Mutational analysis of a nanobody designed against a Rap1a immunity protein domain-containing protein

Target, a Rap1a immunity protein domain-containing protein from Alphaproteobacteria: MMKRLFFFALLFLSLPKQDVFAFEDRRTVELMLVGCRFQAQRPAPVRDAEWSQSFECRDALRTIVADGRRQPKFLSSCVPDSVTEHEIARAVVQILERNPERFKERFDIRATTALHEAWPCP

Starting nanobody, numbered sequentially along the chain: QVQLQESGGGLVQAGGSLRLSCAASGHTFSIRIMGWFRQAPGKEREFVGAINWRRGSTSYADSVKDRFTISRDNAKNTVYLEMNNLKPEDTAVYYCAANTYDERINTEEGYKYYWGQGTQVTVSS

A model of the two together, with the target as the first chain:
Amino acid sequence: MMKRLFFFALLFLSLPKQDVFAFEDRRTVELMLVGCRFQAQRPAPVRDAEWSQSFECRDALRTIVADGRRQPKFLSSCVPDSVTEHEIARAVVQILERNPERFKERFDIRATTALHEAWPCP
Amino acid sequence: QVQLQESGGGLVQAGGSLRLSCAASGHTFSIRIMGWFRQAPGKEREFVGAINWRRGSTSYADSVKDRFTISRDNAKNTVYLEMNNLKPEDTAVYYCAANTYDERINTEEGYKYYWGQGTQVTVSS
Repeated sequence: MMKRLFFFALLFLSLPKQDVFAFEDRRTVELMLVGCRFQAQRPAPVRDAEWSQSFECRDALRTIVADGRRQPKFLSSCVPDSVTEHEIARAVVQILERNPERFKERFDIRATTALHEAWPCP
Repeated sequence: QVQLQESGGGLVQAGGSLRLSCAASGHTFSIRIMGWFRQAPGKEREFVGAINWRRGSTSYADSVKDRFTISRDNAKNTVYLEMNNLKPEDTAVYYCAANTYDERINTEEGYKYYWGQGTQVTVSS
């Protein structure tokens, strides 16, 4: 048991360090989807939650999109400049809503994988 | 608690410029987004633009894009709305708004919302 645990620890230490976007934002999918649903349709906030939550979504997705080309290949995304922020939010919402059981997971990680699915880099 | 106070409104001729200020006080560390709205008589309140308090990224309504600029001075806890090339249709009461977020709560209940009392902007001619 101790040899196998030590062997696994050494193996992980020998793996190349991957520069994954630092996932510092702990907000959940459930929380962020409120604003992202509005951002996917239009940014016409009429309520307190709509205006600020929509902006929260847009701002978070801008950051994730900007970092997309710098992610490892299994997470990288290459969103064309012609794609609007509404279209980005729509794709992310559609992908994430397939798995409601995962709504307690972190949005920044899940949105990164959603962008990879929608717009993988060649 | 956060308190918001707008200032800088007034009368200006079409084509002119005006700068609004919104000073925040209280628990300003928890502010995430600050925004500007406007409401003309008989119309619904409409979004003008917003700024991420920490990062400085901005978003604008299409009707004011390229004419209005939002900036911030975090040392003064103040956000600004620079309005250029003003038109009579820009006449409205302008409101500052902010949200705050308590990261310990990590749900929608962690957000709180605040509004200023508004400042009148009148564009003549």

All structures and binding effects were computed, not measured.

1. Y101N was assessed, and the mutant was predicted to underperform the starting design. In the binder's CDR3, Tyr101 had rested against target Arg27 and Leu31, whereas Asn101 made no lasting contact. The short, polar amide was probably a poor substitute for a broad ring on this surface. The starting design was kept.

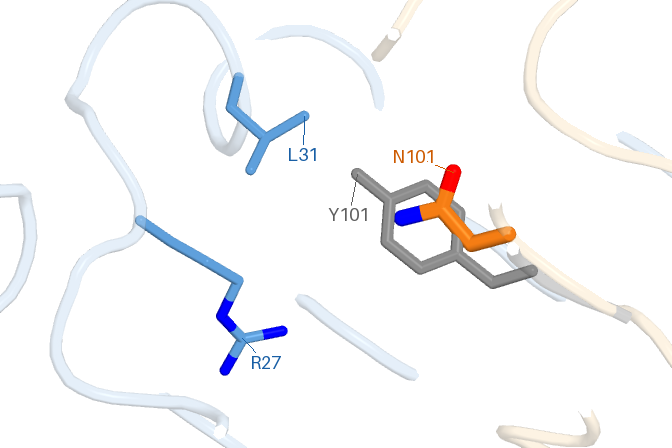
Y101N beside target Arg27 and Leu31, with the old side chain in gray, the new one in orange and target residues in blue. The close-ups each come from a single predicted structure, whose polar contacts are dashed; the text follows the consensus of the predictions, so the two can differ.

2. For R55G with N99R, the binding prediction was weaker than for the starting design. Removing binder Arg55 (CDR2) ended slight contacts with target Asp59 and Thr63. In CDR3, Arg99 kept a hydrogen bond to target Ser52 and reached Gln53, but lacked the bond Asn99 had made to Glu56. Binder Arg32 also lost its salt bridge to that glutamate. Weaker engagement of Glu56 may have contributed, although the two mutations were not separated. Neither was kept.

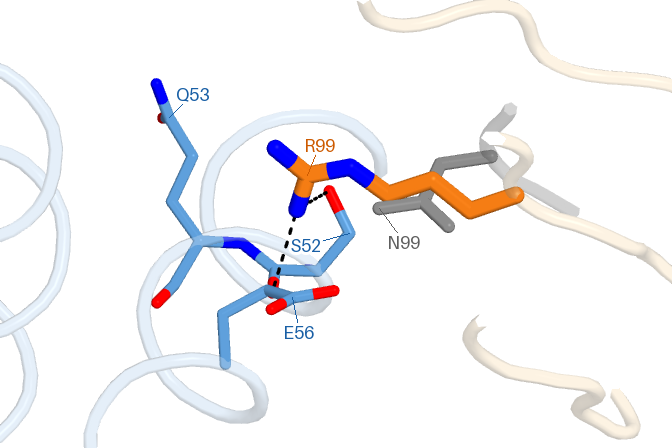
N99R with target Ser52, Gln53 and Glu56.

3. The T58I mutant was modelled to associate with the target about as readily as the starting design. Binder Thr58 (CDR2) had been linked to target Arg58 by a backbone hydrogen bond, while Ile58 only grazed target Arg62. The bond thus seemed dispensable, and the mutation was not adopted.

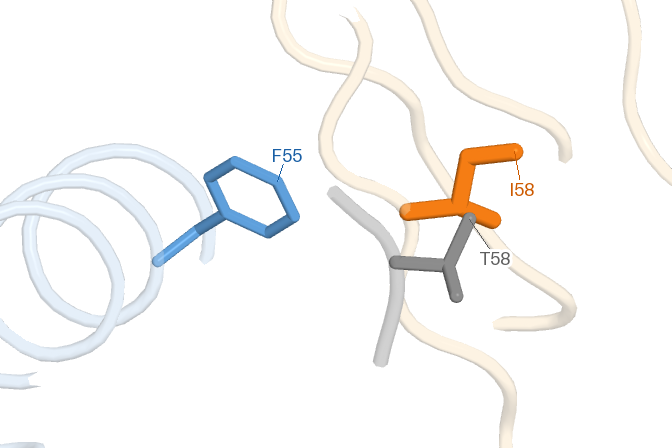
T58I with target Phe55.

4. With Y101F, predicted affinity improved over the starting design. Binder Phe101 lay against target Arg27 and Leu31 just as the tyrosine had, and binder Asn106 gained a hydrogen bond to the backbone of target Arg26. Together with mutant 1, this suggested that the ring was the useful part, suited to the leucine and the aliphatic stretch of the arginine, and that the hydroxyl was unnecessary. This mutant became the best design so far.

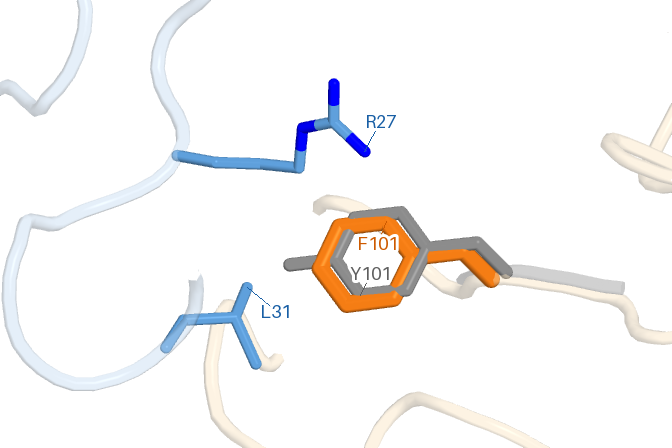
Y101F with target Arg27 and Leu31.

5. In the model, A50V left the binder worse at binding than the best design so far. Binder Ala50 (CDR2) had contacted target Phe55, and Val50 contacted both Phe55 and Trp51. The added contact did not explain the decline, though a branched side chain may have crowded these two helix aromatics. Alanine was retained.

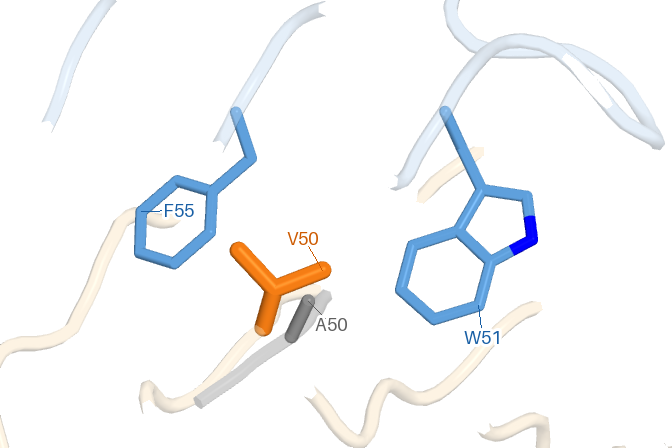
A50V with target Trp51 and Phe55.

6. When N99T was assessed, its computed performance matched that of the best design so far. Binder Thr99 stayed against target Ser52 but did not reproduce the asparagine's hydrogen bond to Glu56. Elsewhere, binder Ile33 gained contact with target Ser52, and binder Arg32 no longer leaned on Glu56. These changes may have offset one another, and the mutation was not taken forward.

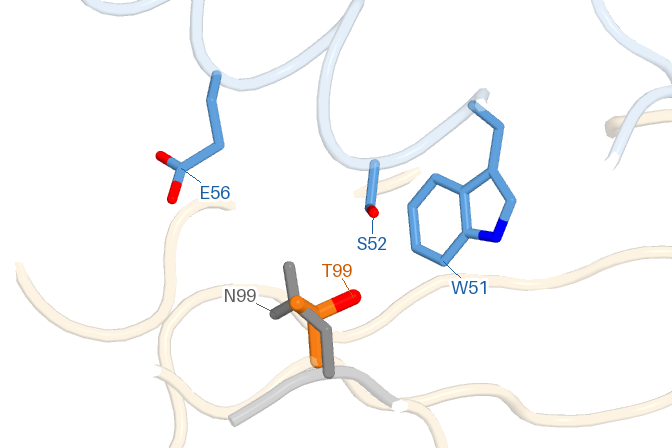
N99T with target Trp51, Ser52 and Glu56.

7. For Y111Q, the binding prediction was much weaker than for the best design so far. Binder Tyr111 (CDR3) had hydrogen-bonded to target Arg27 and Glu56 while lying against Leu31 and Glu56. Gln111 kept only the Leu31 contact. Although glutamine can form hydrogen bonds, it apparently lacked the reach and rigid surface needed to join the target's loop and helix. New salt bridges from binder Arg32 and Arg45 to target Asp25 and Asp48, respectively, did not compensate, and Tyr111 was retained.

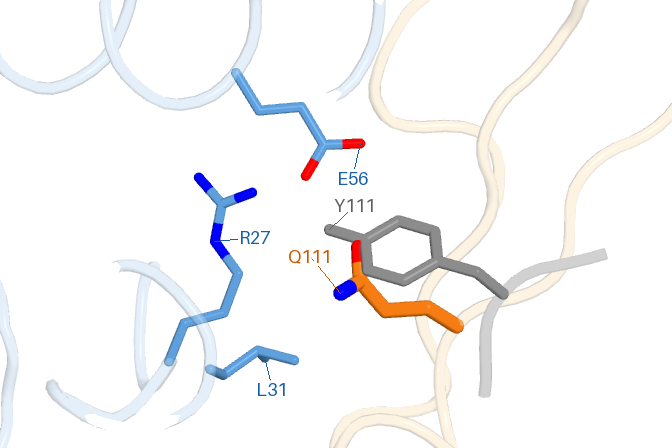
Y111Q with target Arg27, Leu31 and Glu56.

8. The mutant carrying A97S and Y113L, both in CDR3, was predicted to associate far less readily than the best design so far. Binder Ala97 had touched target Trp51, but the more polar Ser97 made no stable contact. Binder Tyr113 had hydrogen-bonded to target Gln53, whereas Leu113 merely brushed Asp48 and Ala49. The bond from binder Tyr111 to target Glu56 also disappeared. Either mutation could have been responsible, and both were discarded.

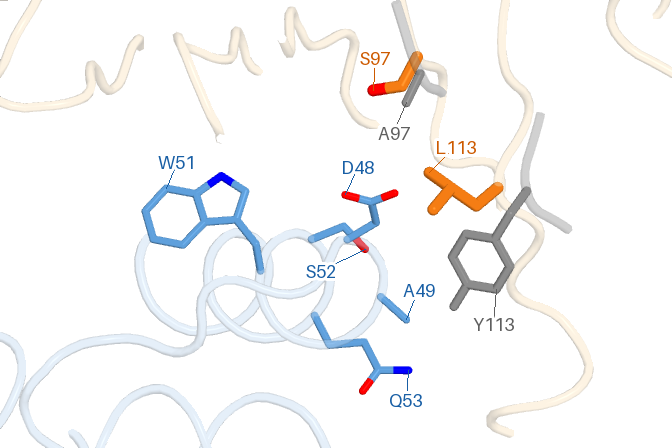
Y113L and A97S with target Asp48, Ala49, Trp51, Ser52 and Gln53.

9. With N106D, predicted affinity showed no real departure from the best design so far. Binder Asn106 (CDR3) had hydrogen-bonded to the backbone of target Arg26, while Asp106 only skimmed target Thr28, Leu31 and Lys104. That bond therefore seemed to contribute little, making it an unlikely explanation for the gain in mutant 4. Asparagine was kept.

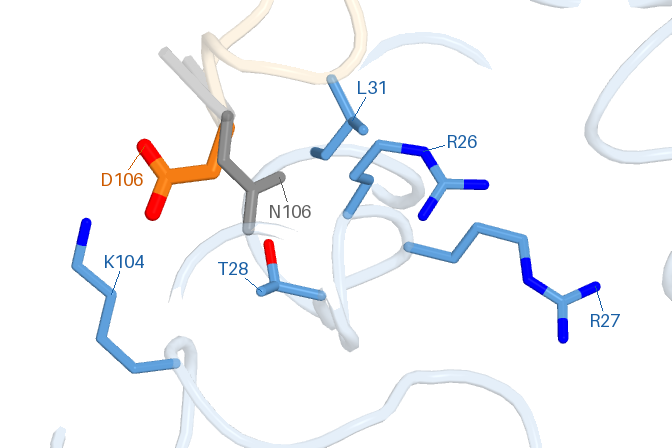
N106D with target Arg26, Arg27, Thr28, Leu31 and Lys104.

10. In the model, F101E made the binder far worse at binding than the best design so far. Binder Phe101 had covered target Arg27 and Leu31, but the mutant could not be placed reliably, so its contacts could not be interpreted. A glutamate might in principle pair with the arginine, yet the series at this position pointed to a preference for an aromatic surface. Phe101 was retained.

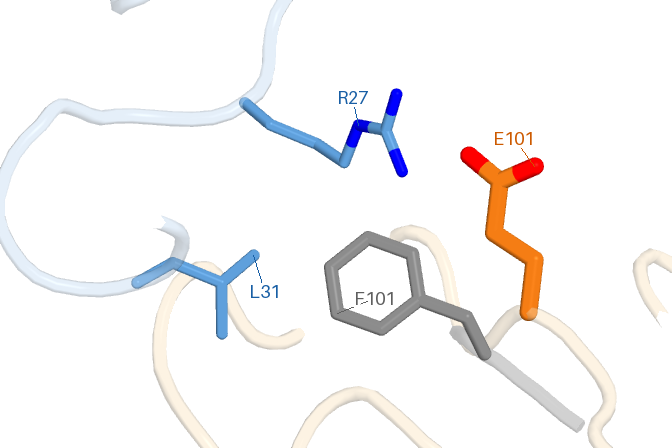
F101E with target Arg27 and Leu31.

11. A50E and N52F, both in CDR2, were assessed together, and the mutant was predicted to underperform the best design so far. Binder Glu50 exchanged the alanine's contact with target Phe55 for a hydrogen bond to Trp51 and a salt bridge to Arg58. Binder Phe52 lay against target Phe55 and Asp59 but could not supply the asparagine's hydrogen bond to Asp59, and binder Ser57 lost its bond to the same residue. Stripping the aspartate of these partners, or placing a charge beside the aromatics, may have outweighed the new bonds. Neither mutation was kept.

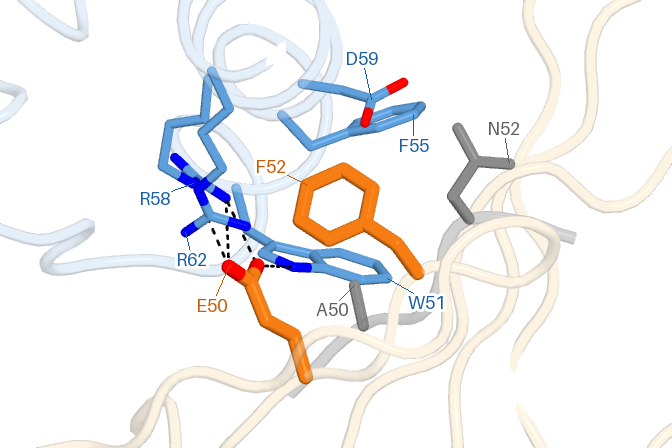
N52F and A50E with target Trp51, Phe55, Arg58, Asp59 and Arg62.

12. For I33T with T107V, the binding prediction fell far below that of the best design so far. Binder Ile33 (CDR1) had spanned target Trp51, Phe55 and Glu56, whereas the smaller, more polar Thr33 reached only Phe55. Binder position 107 (CDR3) grazed target Leu31 both before and after, and neighbouring Glu108 lost contact with target Val34. Reduced coverage at position 33 was the likelier cause, though it was not isolated. Both mutations were dropped.

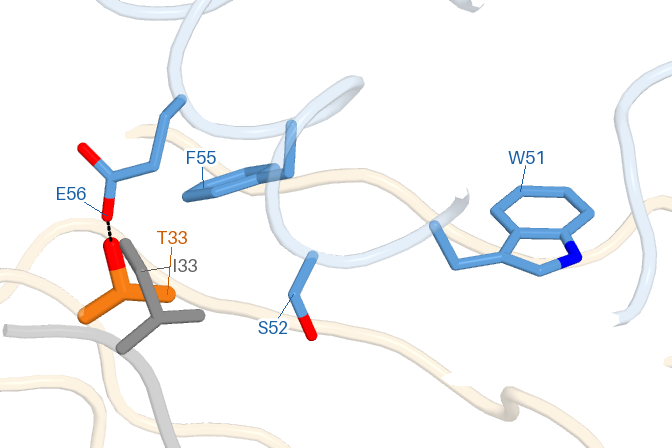
I33T with target Trp51, Ser52, Phe55 and Glu56.

13. The M34G mutant was computed to associate about as readily as the best design so far. Binder position 34 (CDR1) made only marginal contact with target Trp51 as either methionine or glycine, suggesting that its side chain added little to the interface. Methionine was kept.

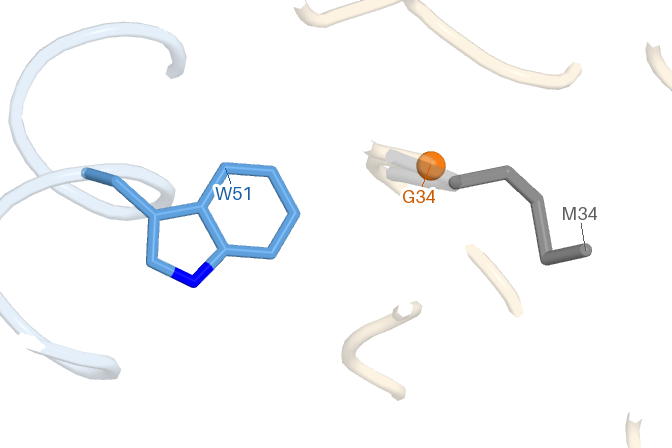
M34G with target Trp51.

14. With I33F and E108M, predicted affinity rose greatly over the best design so far. Binder Phe33 kept the isoleucine's contacts with target Trp51, Phe55 and Glu56 and added Ser52. In CDR3, Glu108 had contacted only target Val34, whereas Met108 also reached Leu31, Glu50 and Gln53. Binder Arg45 gained a salt bridge to target Asp48, and binder Phe47 met target Phe55. A ring plausibly suited the aromatic patch, and an uncharged, flexible chain the surface around Leu31 and Val34, but their shares of the gain were unresolved. This mutant became the best design so far.

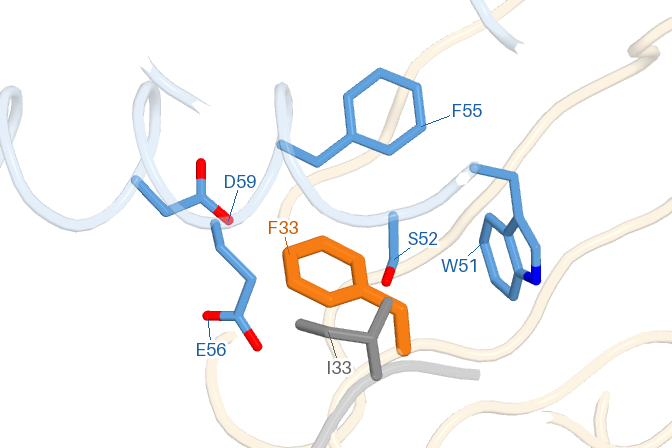
I33F with target Trp51, Ser52, Phe55, Glu56 and Asp59.

15. In the model, N99T on this new background left the binder better at binding than the best design so far. Binder Asn99 had here been hydrogen-bonded only to target Ser52, and Thr99 kept such a bond while fitting closely against the serine. Binder Ala50 gained contact with target Trp51, and binder Asn106 bonded to the backbone of target Thr28. Unlike in mutant 6, there was no bond from position 99 to target Glu56 to lose, which may explain the different outcome. The mutation was carried forward.

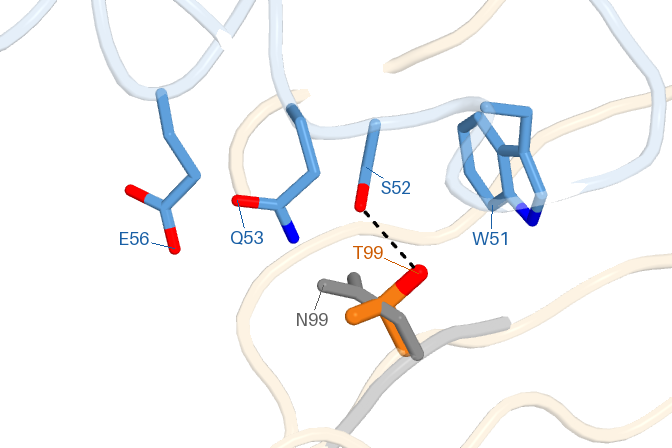
N99T with target Trp51, Ser52, Gln53 and Glu56.

16. F33A was assessed, and the mutant was predicted to underperform the best design so far by a wide margin. Binder Phe33 had covered target Trp51, Ser52, Phe55 and Glu56, but Ala33 touched only Phe55. Binder Phe47 also parted from target Phe55, and binder Arg55 from target Asp59. This single mutation supported a need for hydrophobic bulk at position 33, and the phenylalanine stayed.

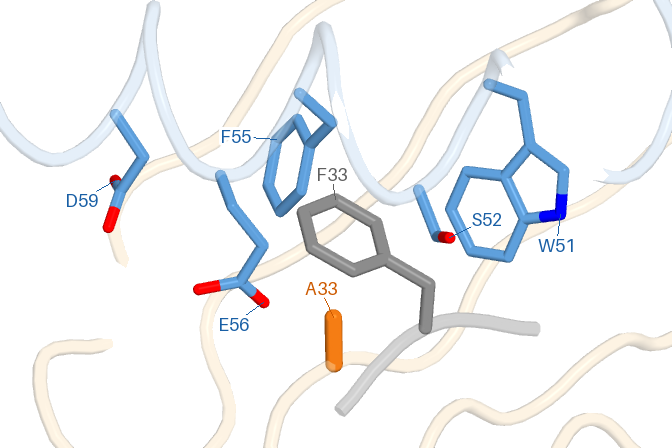
F33A with target Trp51, Ser52, Phe55, Glu56 and Asp59.

17. For N106W, the binding prediction was far weaker than for the best design so far. Binder Asn106 had hydrogen-bonded to the backbone of target Arg26 and Thr28, whereas Trp106 lay against Arg26 and Arg27 without those bonds. Binder Phe47 and Arg55 lost their contacts with target Phe55 and Asp59, respectively. Since aspartate had been tolerated on an earlier background, the indole's bulk may have mattered more than the lost bonds, perhaps by shifting the binder. Asn106 was retained.

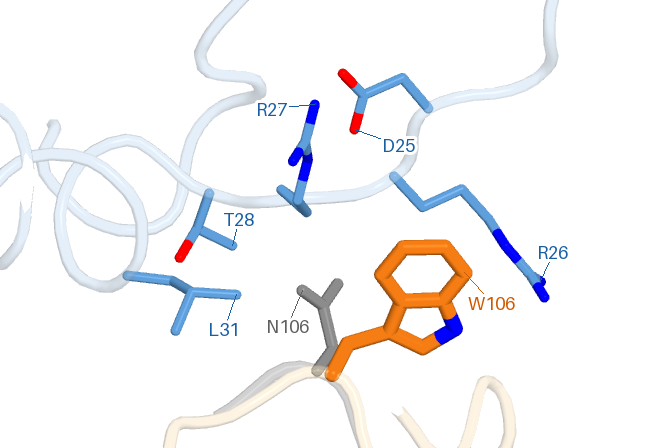
N106W with target Asp25, Arg26, Arg27, Thr28 and Leu31.

18. The mutant carrying S59D and Y111F was modelled to associate much less readily than the best design so far. At binder position 59 (CDR2), aspartate kept the contact with target Phe55 and replaced a hydrogen bond to target Arg58 with a salt bridge. Binder Phe111 still lay against target Leu31, Gln53 and Glu56 but, lacking the hydroxyl, lost the bonds to Arg27 and Glu56. Binder Phe33 also lost contact with target Trp51. As in mutant 7, the missing tyrosine bonds were a plausible cause, although S59D could not be excluded. Neither mutation was kept.

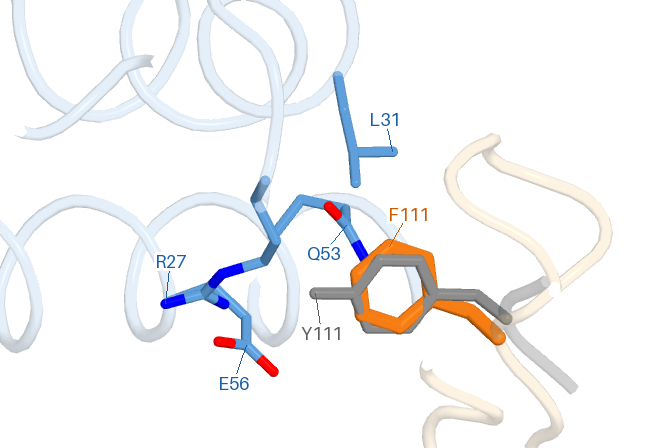
Y111F with target Arg27, Leu31, Gln53 and Glu56.

The best design overall was mutant 15, which carried I33F, N99T, Y101F and E108M. It was predicted to bind far better than the starting design, and its interface was modelled with confidence.

Final nanobody: QVQLQESGGGLVQAGGSLRLSCAASGHTFSIRFMGWFRQAPGKEREFVGAINWRRGSTSYADSVKDRFTISRDNAKNTVYLEMNNLKPEDTAVYYCAATTFDERINTMEGYKYYWGQGTQVTVSS

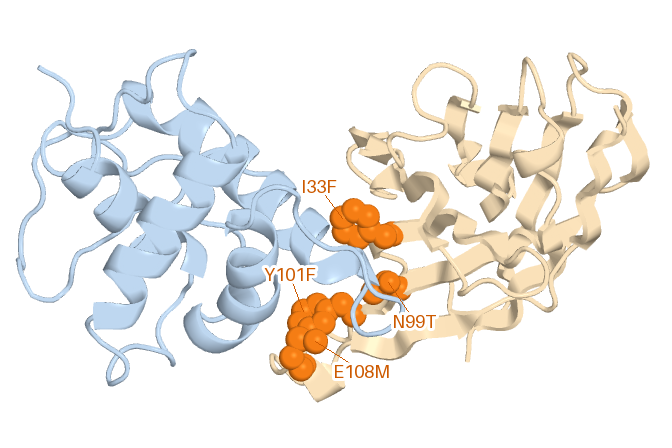
The final complex, with the target in pale blue, the binder in pale orange and the side chains that differ from the start as orange spheres.

Overall, the predictions favored hydrophobic coverage of two target surfaces. At target Trp51 and Phe55, they favored a large side chain such as phenylalanine at binder position 33, with small alanines retained at 50 and 97. Around target Arg27, Leu31 and Val34, they favored an aromatic ring at binder position 101, preferably phenylalanine. Methionine at 108 extended this coverage, although it was tested only together with I33F.

Among polar contacts, the predictions favored tyrosine at binder position 111, bonding to target Arg27 and Glu56, and a compact residue at 99 beside target Ser52, with threonine preferred in the final background. The best design also kept binder Asn52 and Ser57 bonded to target Asp59, Tyr113 bonded to target Gln53, and Arg32 paired with target Glu56, though none was tested alone. Binder positions 34 and 58 tolerated the substitutions tried.

The predictions disfavored shrinking binder position 33, enlarging 50, replacing the ring at 101 with a polar or charged group, removing Tyr111 and placing a bulky residue at 106. Added salt bridges did not rescue mutants that had given up these features.